The target is an HTH psq-type domain-containing protein from Lactobacillus.

Target sequence: MKRAIRLSGDVYSIASFSKEFGYPYTKVLSLYDQGYRDQELVDKLKSEQLVIDGKTFKSLLQASQYYGIPPTTFYRYAKKGKLKKLIKRKKLLDKYDLN

Starting minibinder: PSEAARRIIETIDRLIASLRAMSADPGKRAEYMNAKFIFGIVDVYEATGSERVPDVFNRKLVPAYARGDDDGFLRAASELIDALEAARRRLQ

Predicted complex (target, then binder):
Amino acid sequence: MKRAIRLSGDVYSIASFSKEFGYPYTKVLSLYDQGYRDQELVDKLKSEQLVIDGKTFKSLLQASQYYGIPPTTFYRYAKKGKLKKLIKRKKLLDKYDLN
Amino acid sequence: PSEAARRIIETIDRLIASLRAMSADPGKRAEYMNAKFIFGIVDVYEATGSERVPDVFNRKLVPAYARGDDDGFLRAASELIDALEAARRRLQ
Repeated sequence: MKRAIRLSGDVYSIASFSKEFGYPYTKVLSLYDQGYRDQELVDKLKSEQLVIDGKTFKSLLQASQYYGIPPTTFYRYAKKGKLKKLIKRKKLLDKYDLN
Repeated sequence: PSEAARRIIETIDRLIASLRAMSADPGKRAEYMNAKFIFGIVDVYEATGSERVPDVFNRKLVPAYARGDDDGFLRAASELIDALEAARRRLQ
């Protein structure tokens, strides 16, 4: 295993860590290559999580799935700085669609 | 073509190359399904007006990826490449 992340006796590759803990592969690799290791890597990943509407997310893709918004729509609105408006609209639509 | 059109053509070509890499090696899909790829899809939609590109990505590629459906992913990737090539032709 070329790159290893060691946590409490378990050993992960970048890929297995990303899959197990849900952080984007490229983010984990980037921080690893910057020199973050093991618990320090985990702490750095947590400190860089997205905060949207008082909730934390590991990626924009994860957030889009949580809100049930198509990924390209979610990313497009995020790019424009209008993500809060999009989420508010979706919550209103869901409220009326709850039967 | 304008400089803006050249940049979108380059983006399309990179997206197609990524889709081919993900098709050839399922173990690389997590690496290539990243923010740069998804913003690339958005950029192509915004520049070309292709509704097919985001529709195939959102409704076919992402769900197949999420559920680990290799055959569905391959079909969606092929369809998305076709949509990207059609969008590319609009710029020429």

All structures and outcomes described here were computed, and none was measured in an experiment.

Round 1 made the swaps A35→G/I38→M in the binder's third helix, and the modelled interface deteriorated sharply. In the parent (the best design so far, here the starting one), A35 grazed target Y75, while I38 lay against target L61 and Y75. The variant could not be placed reliably on the target, so its contacts were unknown. Glycine may have loosened the helix, or flexible methionine may have fitted less snugly than isoleucine. Neither swap was kept.

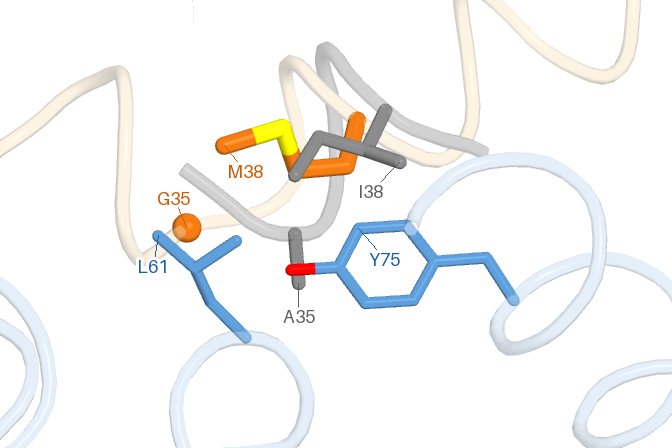
A35→G/I38→M near target L61 and Y75, with old side chains in gray, new ones in orange and target residues in blue. These views use one predicted model apiece and draw its polar contacts as dashes; some don't hold up in repeat predictions, and the text doesn't count them.

In round 2, I38→V/P54→T ranked far worse than the parent and was dropped. Valine shortened the side chain that had reached target L61 and Y75, and threonine replaced a helix 4 proline that had rested on target T72. No dependable binding mode emerged, and lost packing at either site could have been responsible.

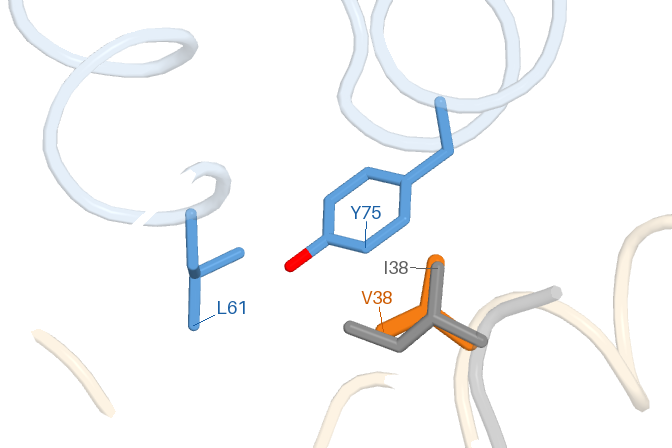
I38→V beside target L61 and Y75.

Round 3 tried F39→I alone, and predicted binding was much weaker, so the parent stood. From helix 3, F39 had contacted target Y75 and K79, whereas the isoleucine variant had no trustworthy docked position. A flat aromatic ring can cover both a tyrosine and the carbon stem of a lysine, which a shorter, branched side chain probably could not do.

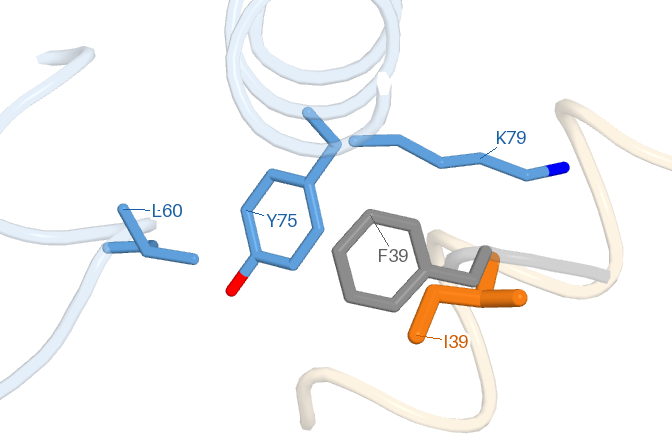
F39→I with target L60, Y75 and K79.

The round 4 pair, E31→R/V42→W, was predicted to be strongly deleterious and was discarded. E31, in helix 2, had leaned on target Y25, and V42, in helix 3, had sat against target T72 and R76. The new arrangement was uncertain. Tryptophan may have been too bulky for the space valine filled, although the charge reversal at 31 could also have contributed.

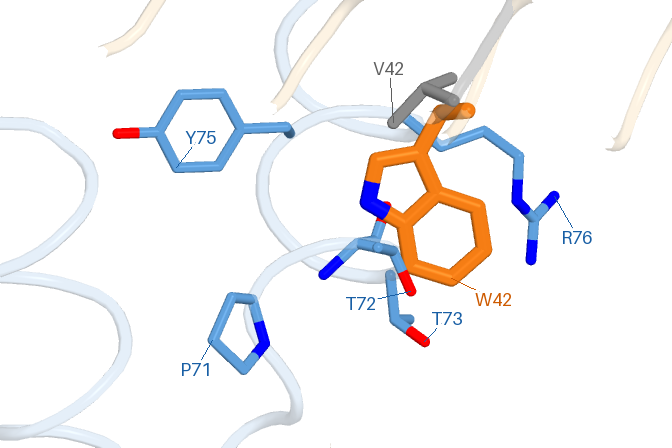
V42→W laid onto the parent's pose, near target T72, Y75 and R76.

With N58→S in round 5, the modelled interface deteriorated greatly, and asparagine stayed. N58, in helix 4, had touched target P70, P71 and T72 and hydrogen-bonded to both the backbone and the side chain of T72. The serine variant gave no credible complex. Serine can form hydrogen bonds too, but it was presumably too short to reproduce those of the amide.

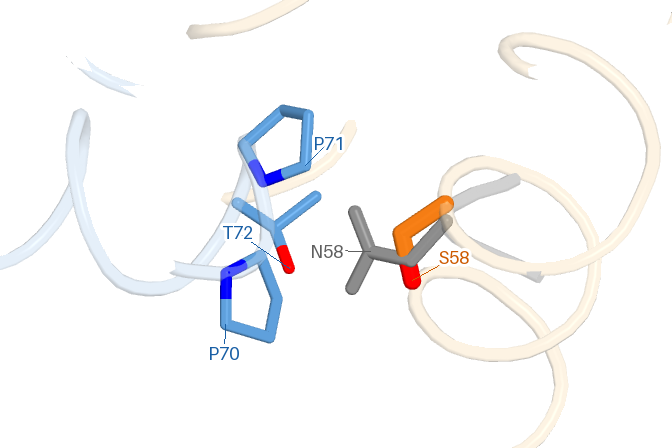
N58→S overlaid on the parent's pose, with target P70, P71 and T72.

Round 6 combined I38→E/E46→Q, which ranked far worse and left the parent unchanged. Both sites lay in helix 3, where I38 had met target L61 and Y75, and E46 had rested on target R76 and formed a salt bridge with target K79. The variant's contacts could not be established. Putting a charge against hydrophobic groups and removing one beside basic residues were both plausible costs.

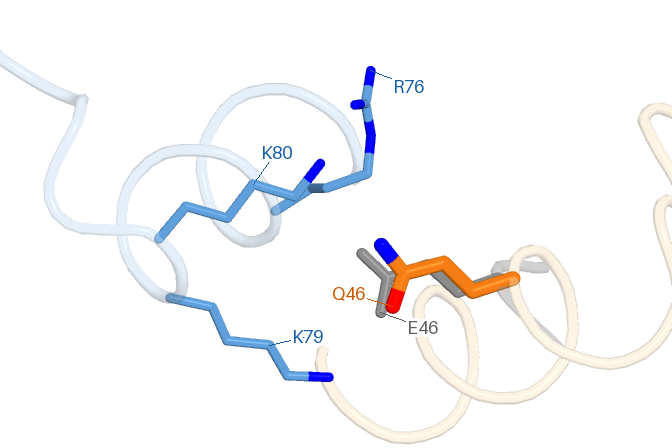
E46→Q superimposed on the parent's pose, near target R76, K79 and K80.

Round 7 introduced E31→Y, and predicted binding became far weaker. The glutamate had lain against target Y25. Although two tyrosines can stack, the modelling found no convincing fit for this variant. The ring may have been too large, or the negative charge may have mattered, but the old contact did not settle which. E31 was retained.

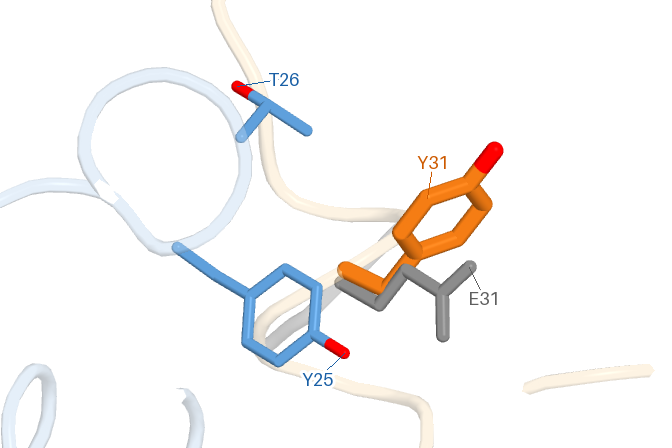
E31→Y next to target Y25 and T26.

In round 8, A35→F was predicted to be highly deleterious and was set aside. Alanine had made only glancing contact with target Y75, and with phenylalanine the binder's position became uncertain. A large, rigid ring probably crowded this part of the interface, a reminder that a light contact need not mean spare room.

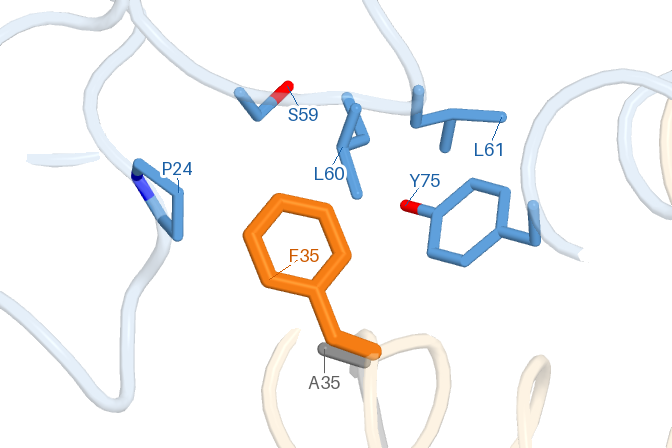
A35→F laid onto the parent's pose, among target L60, L61 and Y75.

Round 9 tested N58→L, which ranked far below the parent and was not adopted. Leucine is close to asparagine in size, but its side chain cannot hydrogen-bond to target T72, and no reliable complex was obtained. Together with the serine result, this suggested that the site needed both reach and polarity.

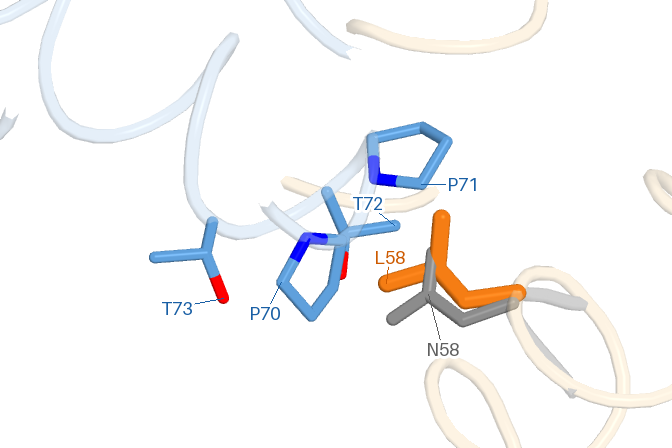
N58→L overlaid on the parent's pose, with target P70, P71, T72 and T73.

After I41→H in round 10, the modelled interface deteriorated severely, so I41 remained. This helix 3 isoleucine had pressed against target T72, while the histidine variant could not be docked with confidence. A polar ring was perhaps a poor substitute for an aliphatic side chain beside threonine's methyl group.

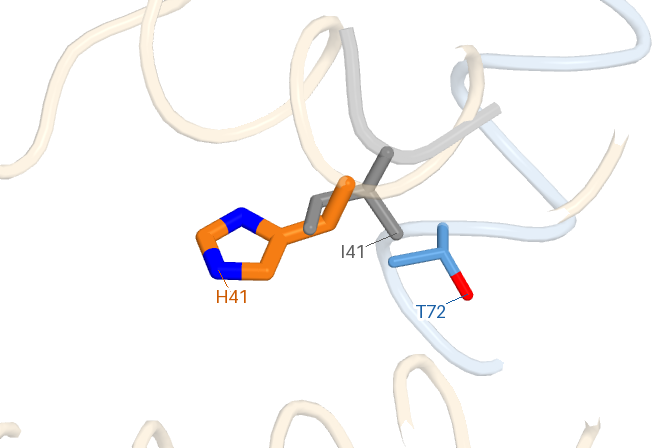
I41→H beside target T72.

Round 11 brought E31→L/P54→H, with much weaker predicted binding and no change of parent. The swaps replaced the glutamate on target Y25 and the compact proline on target T72, leaving no dependable contacts to inspect. Both substitutions tried at P54 had come with a second swap, so the proline's own importance remained unresolved.

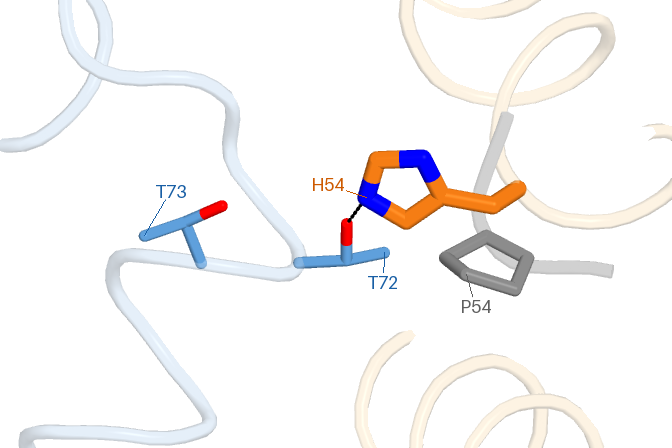
P54→H near target T72 and T73.

In round 12, E31→R/V62→A ranked far worse and was rejected. Arginine reversed the charge next to target Y25, and alanine trimmed a helix 4 valine that had touched target P71. The binding mode was again unclear. Added positive charge may have suited this lysine- and arginine-bearing surface poorly, but lost packing was an equally possible cause.

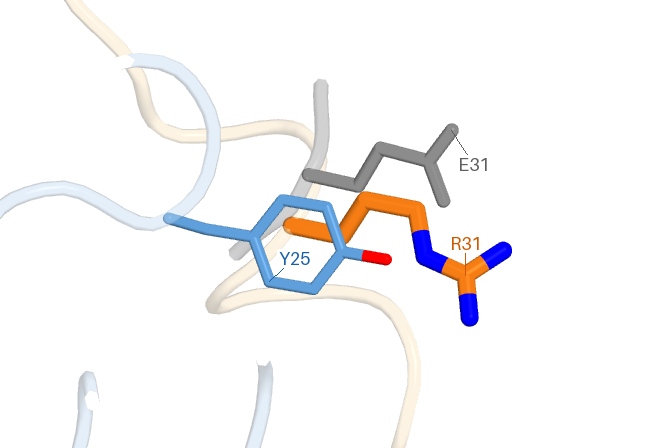
E31→R next to target Y25.

The round 13 swap, A35→Q, was predicted to be strongly deleterious, and the parent kept its alanine. A methyl group that had just brushed target Y75 gave way to a long, neutral amide, and the variant found no well-defined placement. As with phenylalanine, the side chain may have been too big for the site.

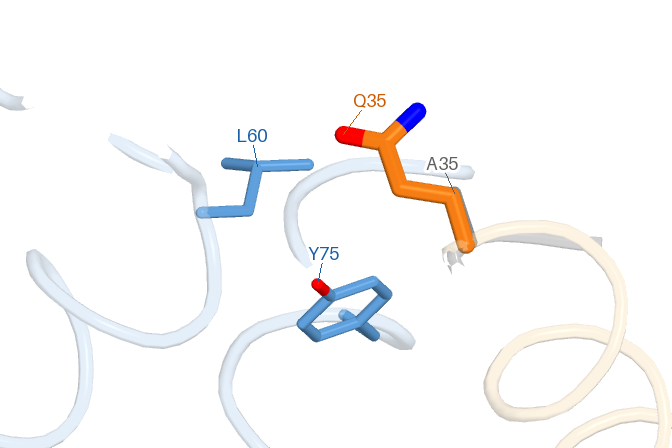
A35→Q with target L60 and Y75.

Round 14 tried A35→D, and the modelled interface improved, making this variant the new parent. Where alanine had scarcely reached target Y75, aspartate both nestled against it and hydrogen-bonded to it. A short side chain ending in a carboxylate apparently put an acceptor at a suitable distance from the tyrosine hydroxyl. That reading fitted the other variants: glutamine was longer and uncharged, while phenylalanine and glycine offered no such side-chain acceptor.

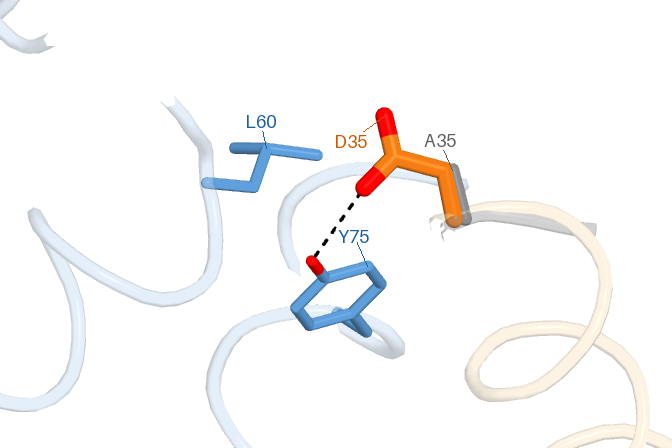
A35→D with target L60 and Y75.

Round 15 added F57→W/V62→Y in helix 4, and predicted binding was stronger. Both swaps joined D35 in the parent. F57 had contacted target T72, whereas W57 lay on target P71. V62 had touched that proline, but Y62 extended to target L61 and Q65 and hydrogen-bonded to Q65.

Contacts shifted elsewhere too. Binder A30 now met target Y25, and binder Y45 met target R76, while I38 lost target L61 and N58 lost target P70 and P71. Aromatic rings sit well on proline, and tyrosine offers both a hydrophobic face and a polar tip, so the larger pair plausibly covered this patch better. Neither swap could be credited separately.

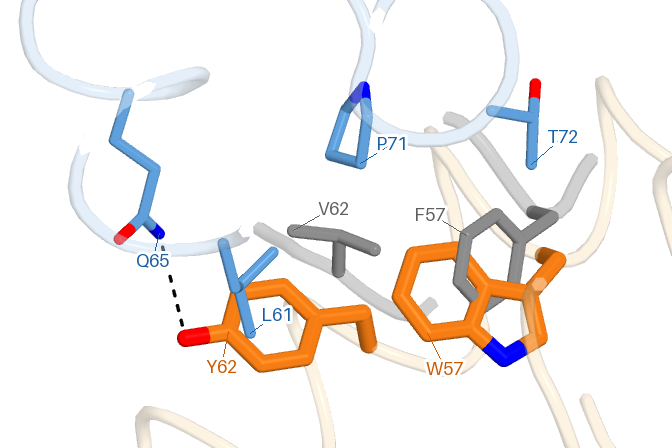
F57→W/V62→Y with target L61, Q65, P71 and T72.

In round 16, F39→L/Y62→V ranked far worse than this parent and was not carried forward. Leucine replaced the ring lying on target Y75, and valine replaced the tyrosine that had reached target L61 and Q65. The resulting complex was too uncertain to interpret. Either aromatic loss could have mattered, and the earlier F39→I result had already suggested that position 39 was sensitive.

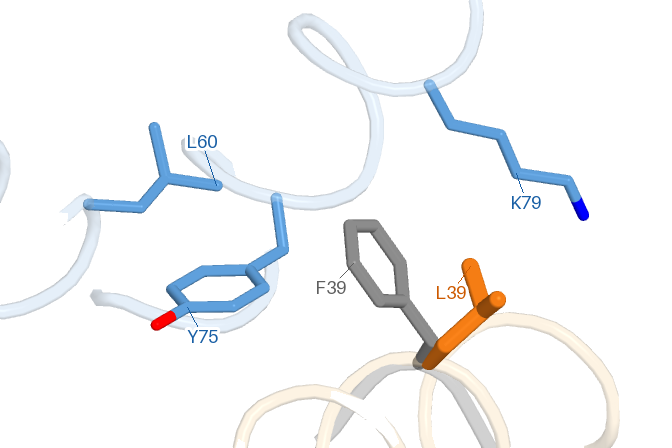
F39→L superimposed on the parent's pose, near target L60, Y75 and K79.

Round 17 paired V56→I/Y62→V, and the modelled interface deteriorated sharply, leaving the parent in place. V56, in helix 4, had made no persistent contact with the target, whereas Y62 had engaged target L61 and Q65. The variant could not be positioned reliably. The swap shared with round 16 pointed to the loss of Y62, perhaps because W57 depended on it, though an effect of I56 on the binder's own packing could not be excluded.

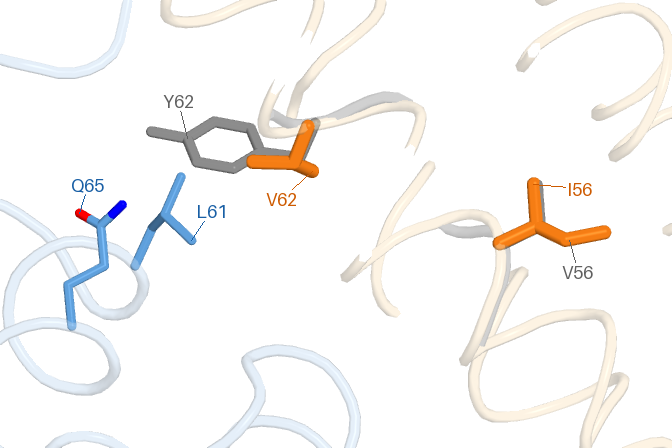
V56→I/Y62→V laid onto the parent's pose, with target L61 and Q65.

Round 18 made A30→G/A87→E, which was predicted to be roughly neutral, and the parent was retained. In helix 2, A30 had rested on target Y25, which G30 only skimmed. Position 87, in helix 5, had no lasting target contact as either residue. The alanine's contact with Y25 therefore seemed to contribute little.

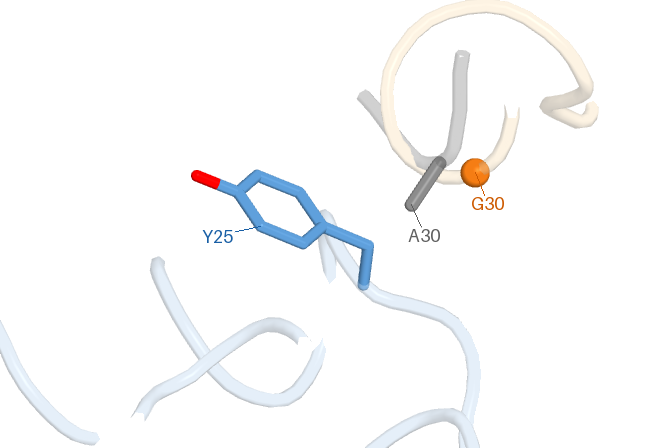
A30→G beside target Y25.

The best design overall came from round 15. It carried A35→D/F57→W/V62→Y, ranked far better than the start and had a confidently modelled interface.

Final sequence: PSEAARRIIETIDRLIASLRAMSADPGKRAEYMNDKFIFGIVDVYEATGSERVPDVWNRKLYPAYARGDDDGFLRAASELIDALEAARRRLQ

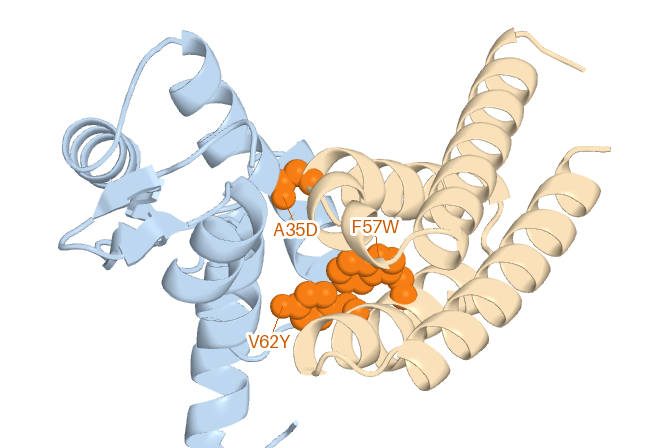
The whole final complex, with the target in pale blue, the binder in pale orange and the side chains that differ from the start as orange spheres.

Against this target, the predictions favored an interface carried by binder helices 3 and 4. Around target Y75, they favored a short hydrogen-bond acceptor at binder position 35 (aspartate) and an aromatic ring at 39, with the compact hydrophobic I38 and V42 also covering target T72. Acidic D43 and E46 complemented target K79, and E46 reached K80 as well, although neither acid was tested alone. In helix 4, the preferred side chains were asparagine at 58, for its hydrogen bonds to target T72, and the large aromatic pair W57 and Y62, spanning target P71, L61 and Q65.

The predictions disfavored long or bulky side chains at binder position 35, isoleucine at 39, histidine at 41, and serine or leucine at 58. Every variant that replaced E31, I38, V42, P54 or Y62 also ranked far worse, mostly alongside a second swap, so keeping those residues is the cautious choice.